Designing a minibinder against a Methanospirillum NADH dehydrogenase subunit

The target is a subunit of NADH dehydrogenase from Methanospirillum, or possibly one domain of it.

Target sequence: MRKEGQETIEVTLQTLASEVQKQKDIGSRLVQICCARIGDDFELHYSFEHVDQDQKFKFVDLKLITDAGSPINSITGIYFAAFGYENEISDLYGLKIQGNLLDFKGTFITTSIPYPFGKPTVAKKEGA

The starting binder, 64 residues long: QRLYRRVMREAREARAELAKRNSEKAEILLEILEKFMKYVEENDLSEDELRQAASQMFRPVRAQ

Predicted starting complex, target first:
Amino acid sequence: MRKEGQETIEVTLQTLASEVQKQKDIGSRLVQICCARIGDDFELHYSFEHVDQDQKFKFVDLKLITDAGSPINSITGIYFAAFGYENEISDLYGLKIQGNLLDFKGTFITTSIPYPFGKPTVAKKEGA
Amino acid sequence: QRLYRRVMREAREARAELAKRNSEKAEILLEILEKFMKYVEENDLSEDELRQAASQMFRPVRAQ
């Protein structure tokens, strides 16, 4: 009985905000946002959880695959606490996340070399 | 709301410390801290989201 309650929904740059809003509307909390480099592209996971009417946790993963040059709309207008995850991802990977309500402009992670090698190869302690 | 009062007290203390540092970095952080405090004051964040936001604001450099 441990395999149910997890769902992955593939989203695009254009559908991300609406799918995040659906999570807000059902009372989900934002768990985290993480990013992995896949070749020349990036795979982002926006993770949410909520408790259904049966008192069971349901986990939803919104999966976005994008490239380095395409701006990503911030979700801080829907989930304020996303600001830190978005700043961290931008600092580590150089992705362009637009509209973050608390944009640290590359200073969120104190490192000696922002965007090591132009592509993130120095992992920030993997928490995801 | 005891979490709210604690978060805002810590924010005010951080603001006071940053104000002592006459540096460009401190100036940037002060601006962001003011935006954080204004948002939290003007919006009714759940306890979970407030805790999550505060943990990102005050401990971005090291995890304990």
């Amino acid at each position: 009985m441990r395999k149910e309650g997890q769902e992955t929904i593939e989203v695009t740059l254009q559908t991300l905000a609406s799918e995040v809003q659906k999570q807000k509307d059902i009372g989900s909390r934002l768990v985290q946002i993480c990013c992995a480099r896949i070749g020349d592209d990036f795979e982002l996971h926006y993770s949410f959880e909520h408790v259904d009417q049966d008192q069971k946790f349901k986990f939803v993963d919104l999966k976005l695959i994008t490239d380095a040059g395409s701006p990503i709309n911030s979700i801080t207008g829907i989930y304020f606490a996303a600001f830190g995850y978005e700043n961290e991802i931008s600092d580590l990977y150089g992705l362009k996340i637009q509209g973050n309500l608390l944009d640290f402009k590359g200073t969120f992670i104190t490192t000696s070399i922002p965007y090591p090698f132009g592509k993130p190869t120095v992992a920030k302690k993997e928490g995801a | 709301q005891r979490l709210y009062r604690r978060v805002m007290r810590e924010a005010r203390e951080a603001r006071a410390e940053l104000a002592k540092r006459n540096s460009e970095k401190a100036e940037i952080l002060l601006e962001i801290l003011e935006k954080f405090m204004k948002y939290v004051e003007e919006n009714d964040l759940s306890e979970d989201e407030l805790r999550q936001a505060a943990s990102q604001m005050f401990r971005p450099v090291r995890a304990q």

The site centres on a helical stretch of the target carrying Phe80, Ala81, Phe83, Gly84 and Tyr85. Loops contribute Tyr79, Leu101, Leu102, Phe104 and Phe108, a strand supplies Arg29 and Leu30, and another helix presents Lys24. The binder meets this surface mainly with its second and third helices. All structures and effects described here are computed, not measured. Each design makes one change to the baseline, meaning the best design up to that point.

The first change is I32W, in the binder's second helix, and predicted binding is far worse. Ile32 rests against the target's Leu102 and Phe104, whereas the tryptophan variant cannot be placed on the target with confidence. The indole is probably too bulky for this spot.

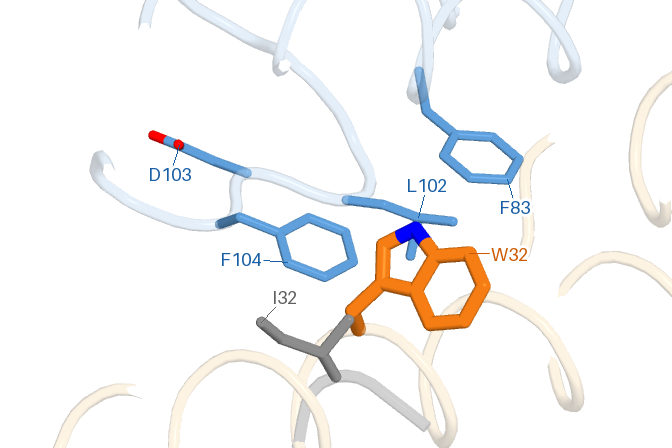
I32W beside the target's Leu102 and Phe104, with the old side chain in gray, the new one in orange and target residues in blue. Only one of the repeated predictions is pictured each time, with dashes for its possible hydrogen bonds; the text follows the consensus of the predictions, so the two can differ.

With I32L, the design is expected to roughly match the baseline. Leucine lies against the same Leu102 and Phe104, and the binder's Glu49 picks up a contact with the target's Tyr79. Either medium-sized aliphatic side chain seems to serve, and Ile32 stays.

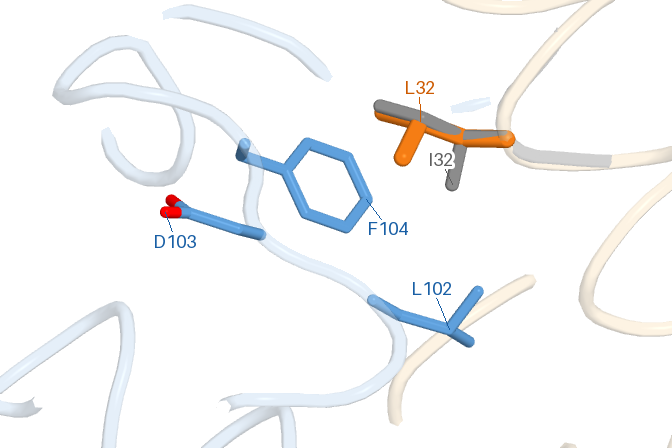
I32L, with the old binder overlaid on the new pose, near the target's Leu102 and Phe104.

For Q56R, in the third helix, the computed strength of binding falls. Gln56 lies over the target's Phe83, Gly84 and Tyr85 and hydrogen bonds to the backbone of Ala81, Gly84 and Tyr85. Arginine keeps only the Phe83 and Gly84 interactions, and the binder's Gln52 loses its bond to Tyr85. Two new salt bridges, from Arg56 to the target's Glu88 and from the binder's Asp48 to Arg29, apparently do not compensate.

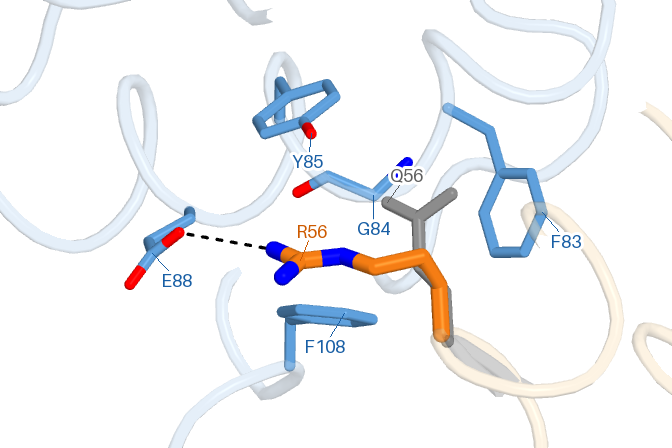
Q56R, with the old binder overlaid on the new pose, among the target's Phe83, Gly84, Tyr85 and Glu88.

One turn earlier in that helix, Q52E worsens predicted binding. Gln52 touches the target's Ala81 and hydrogen bonds to Tyr85 and the Leu30 backbone. Glutamate retains only the Ala81 contact, and the binder shifts. The shapes are nearly identical, so the likely problem is trading an amide that can donate hydrogen bonds for a charged carboxylate that cannot.

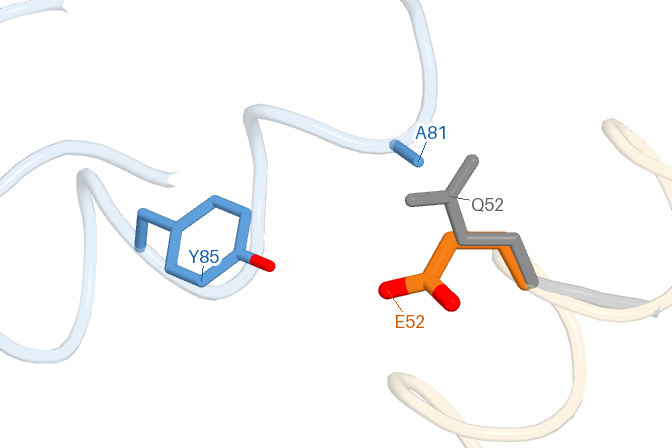
Q52E, with the old binder overlaid on the new pose, beside the target's Ala81 and Tyr85.

E49I, near the start of the third helix, should leave the baseline the better binder, according to the prediction. Glu49 forms a salt bridge with the target's Lys24, touches Ala81 and accepts hydrogen bonds from the backbone of Phe80 and Ala81. Isoleucine can make none of those polar interactions and only grazes Lys24 and Ala81. The binder's Lys35 also leaves the target's Leu102.

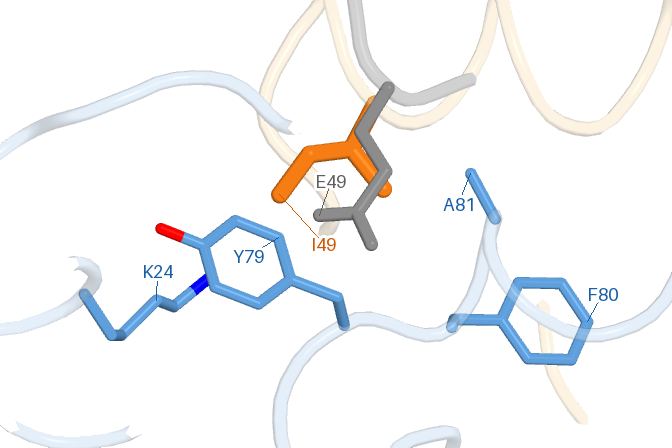
E49I near the target's Lys24, Phe80 and Ala81.

For F36I, in the second helix, modelled binding drops sharply. Phe36 sits against the target's Phe80 and Leu102, and with isoleucine no reliable arrangement of the complex emerges. A short, beta-branched side chain presumably cannot fill the space that the ring occupies.

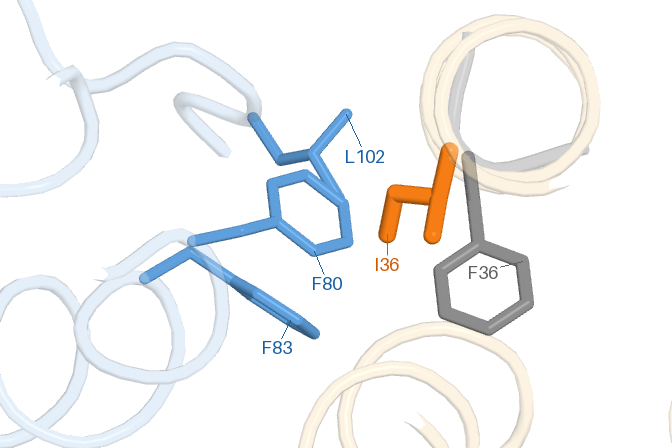
F36I, laid onto the earlier design's pose, by the target's Phe80, Phe83 and Leu102.

F36L comes out worse in predicted binding. Leucine keeps Leu102 but exchanges the target's Phe80 for Phe83, and the binder moves. Its Asp48 gains a salt bridge to Arg29, while its Ala53, Gln56 and Met57 lose packing against Ala81, Tyr85 and Phe83, respectively. Hydrophobicity alone appears insufficient at position 36.

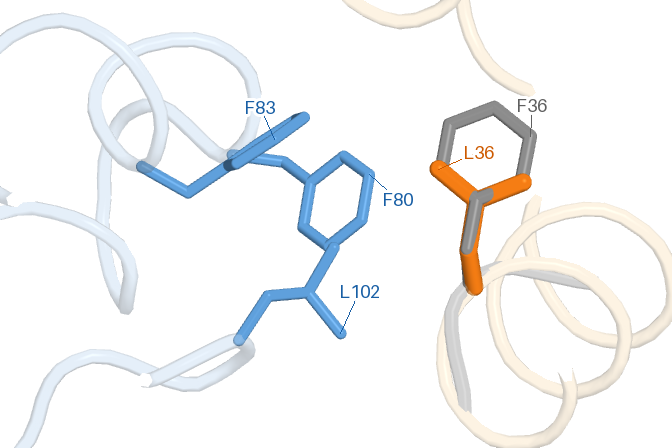
F36L among the target's Phe80, Phe83 and Leu102.

With P60H, late in the third helix, the design is predicted to outperform the baseline. Pro60 only brushes the target's Lys124. Histidine lies against the target's Phe108 and hydrogen bonds to its backbone, with a shift in the binder's position. That extends the interface, and removing a proline may also help the helix. This design becomes the baseline.

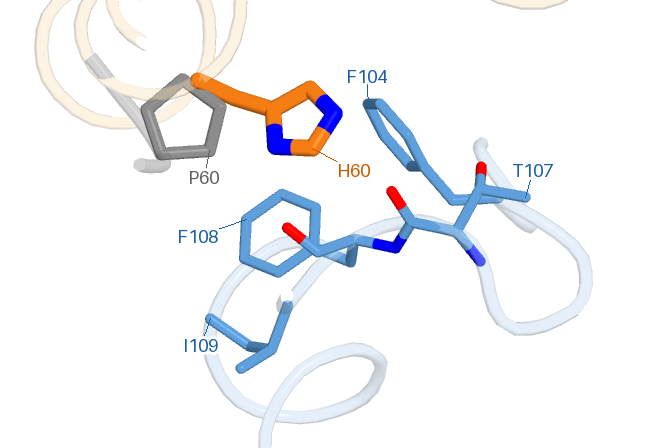
P60H near the target's Phe104, Thr107 and Phe108.

For E49D, the computed strength of binding grows. Aspartate gives up the salt bridge to the target's Lys24 and the packing on Ala81, but keeps the Tyr79 contact and both backbone hydrogen bonds, and now rests on Phe80. The binder's Asp48 meets Arg29, while its Gln56 loses some contact with Gly84 and Tyr85. The shorter acid may seat the helix more snugly. E49D is carried forward.

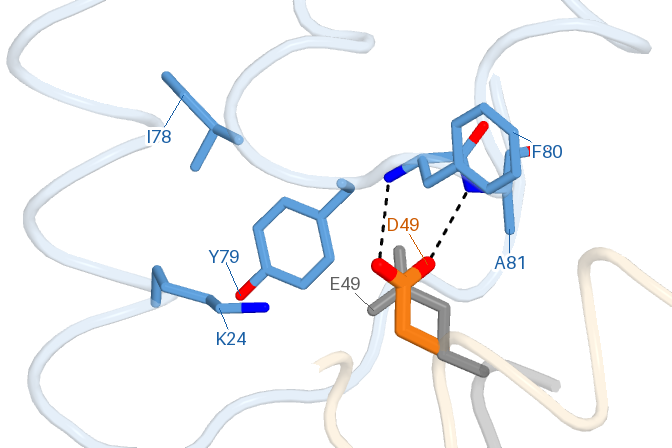
E49D beside the target's Lys24, Tyr79, Phe80 and Ala81.

The prediction for Q52M is weaker binding. Methionine lies against the target's Ala81 and Tyr85 but lacks glutamine's hydrogen bonds to Tyr85 and the Leu30 backbone. Although the binder's His60 shows its bond to the Phe108 backbone again, nonpolar packing seems a poor substitute for the amide.

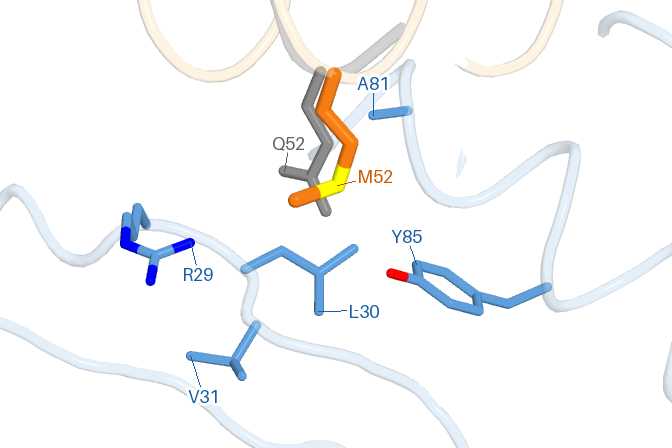
Q52M among the target's Leu30, Ala81 and Tyr85.

Q56I is expected to bind better than the baseline. By now Gln56 touches the target's Phe83 and bonds to the backbone of Ala81 and Gly84. Isoleucine sacrifices those bonds and nestles against both Phe83 and Tyr85, while the binder's Val40 reaches Phe80. A compact hydrophobic group plausibly suits these two rings better than glutamine or arginine does. The change joins the baseline.

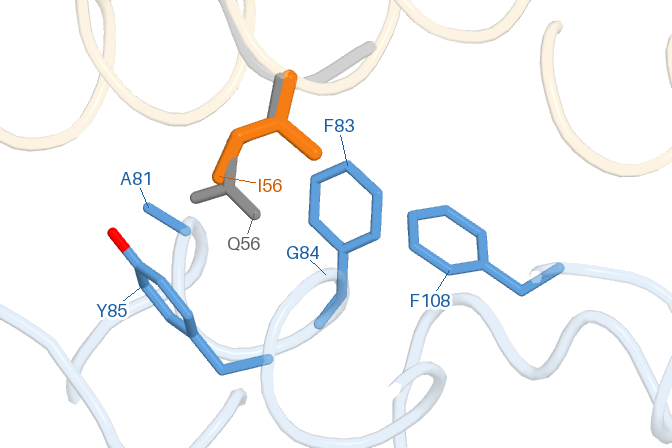
Q56I by the target's Ala81, Phe83, Gly84 and Tyr85.

For D49E, which restores the original residue, modelled binding declines. Glutamate keeps aspartate's interactions with the target's Tyr79, Phe80 and Ala81 and recovers the Lys24 salt bridge. However, the binder's Val40 parts from Phe80 and its Asp48 from Arg29. This supports the idea that the close fit allowed by a shorter side chain matters more than the ion pair.

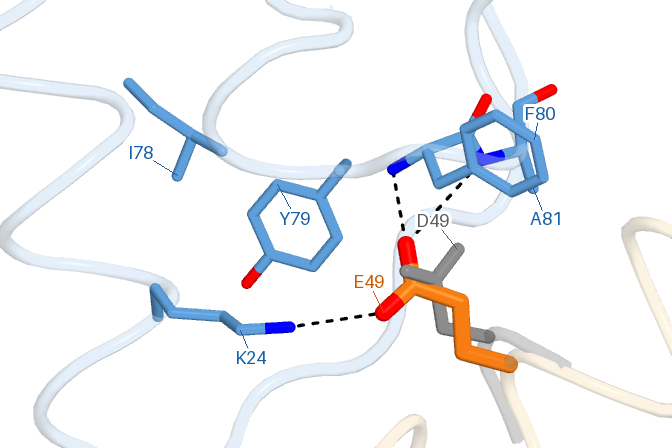
D49E beside the target's Lys24, Tyr79, Phe80 and Ala81.

A53R, in the middle of the third helix, makes predicted binding much worse. The methyl group of Ala53 sits directly against the target's Phe80 and Ala81, and the arginine variant has no convincing placement. There is probably no room for a long, charged side chain.

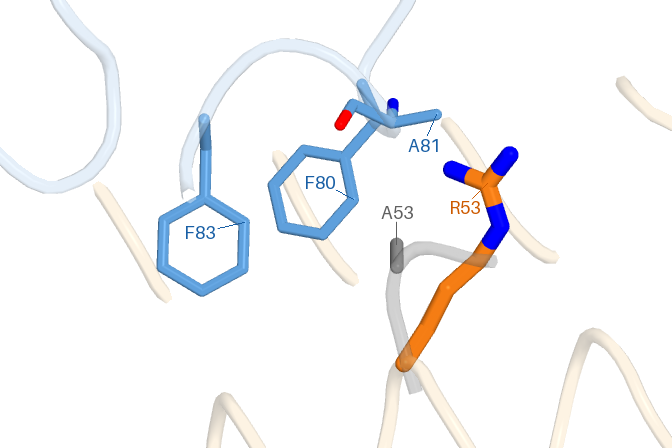
A53R against the target's Phe80, Ala81 and Phe83.

Q52M, now made with Ile56 present, is predicted to fall far behind the baseline. Gln52 still bonds to the target's Leu30 backbone and Tyr85, and this time the methionine variant yields no trustworthy complex. Perhaps Gln52 matters more once position 56 makes no hydrogen bonds, though the contacts cannot establish that.

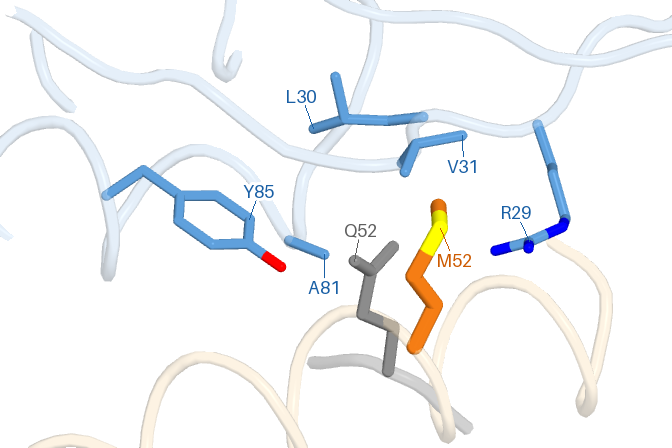
Q52M, laid onto the earlier design's pose, near the target's Leu30, Ala81 and Tyr85.

For V40I, in the second helix, computed binding holds about steady. Valine and isoleucine both touch the target's Phe80, and the extra carbon finds no new partner. Val40 remains.

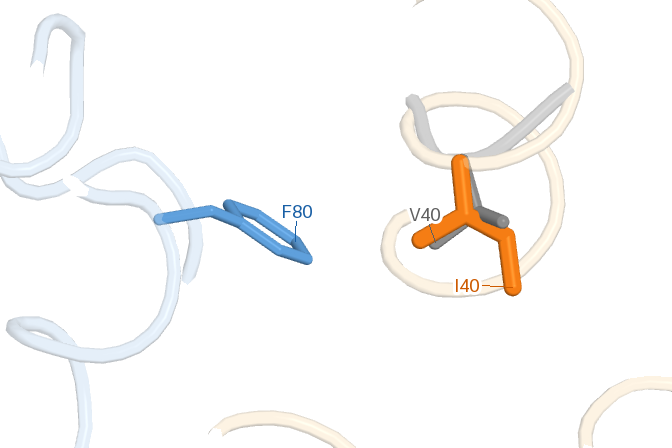
V40I next to the target's Phe80.

D49S lowers predicted binding. Serine loses aspartate's packing on the target's Tyr79 and Phe80 and its backbone hydrogen bonds, merely skimming Lys24. The binder's Val40, Asp48 and Gln52 also lose their links to Phe80, Arg29 and Tyr85, respectively. Being short and polar is apparently not enough without the carboxylate.

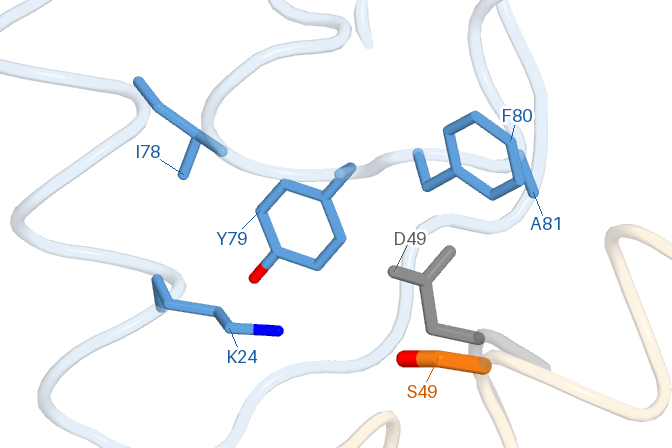
D49S near the target's Lys24, Tyr79, Phe80 and Ala81.

With F36Y, the design is expected to bind about as well as the baseline. Tyrosine covers the target's Phe80 and Leu102 just as phenylalanine does, and its hydroxyl adds no contact. Together with the isoleucine and leucine results, this points to the aromatic ring as the important feature. Phe36 is retained.

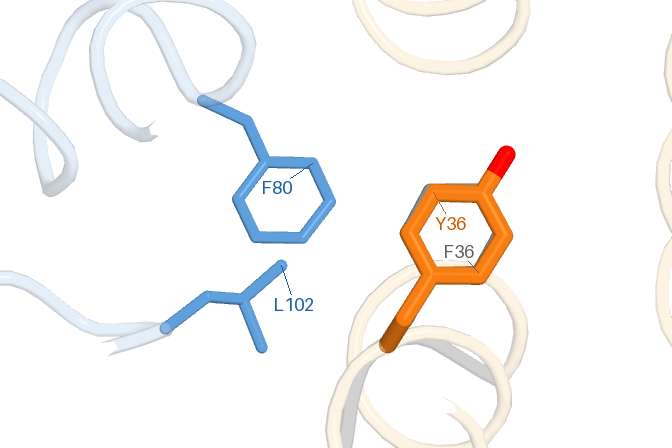
F36Y beside the target's Phe80 and Leu102.

For L45P, in the loop between the second and third helices, modelled binding weakens. Leu45 leans on the target's Phe80, while proline makes no consistent contact, and the binder's Val40 loses Phe80 too. Proline has less reach and may also distort the loop, so Leu45 stays.

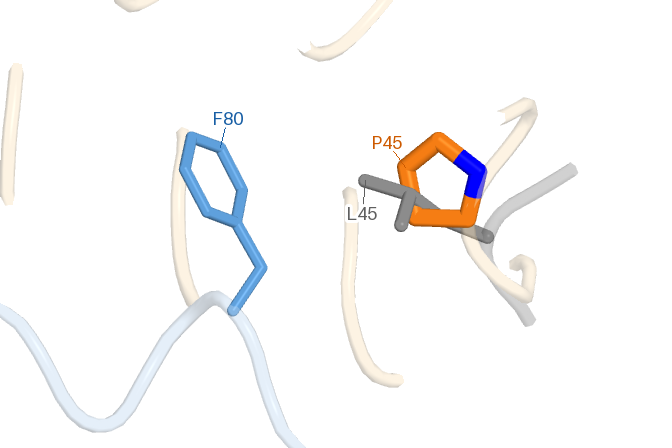
L45P near the target's Phe80.

The best design overall carries P60H, E49D and Q56I. It is predicted to bind far better than the starting design, and its interface is modelled with confidence.

Final sequence: QRLYRRVMREAREARAELAKRNSEKAEILLEILEKFMKYVEENDLSEDDLRQAASIMFRHVRAQ

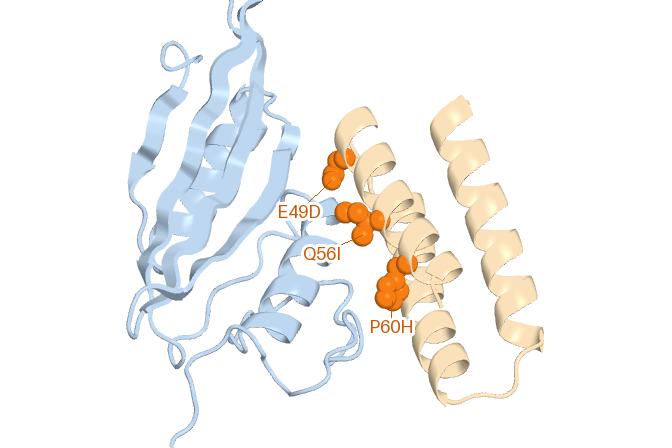
The final complex, with the target in pale blue, the binder in pale orange and the side chains that differ from the start as orange spheres.

The predictions favor a binder that encloses the target's Phe80, here using Phe36, Tyr39, Val40, Leu45, Asp49 and Ala53. Binder position 36 does best with an aromatic ring, position 40 takes valine or isoleucine, and positions 45 and 53 are best left as leucine and alanine. Position 32 suits a medium aliphatic residue against the target's Leu102 and Phe104. Further along, the favored choices are a compact hydrophobe at 56, against the target's Phe83 and Tyr85, and histidine at 60, against its Phe104 and Phe108.

Two polar anchors complete the predicted interface: an aspartate at binder position 49 for the target's Phe80 and Ala81 backbone, and a glutamine at 52 for its Leu30 backbone and Tyr85. The predictions argue against bulk at 32 or 53, aliphatic residues at 36, proline at 45, and loss of either anchor. They also discourage pursuing salt bridges at the expense of close packing.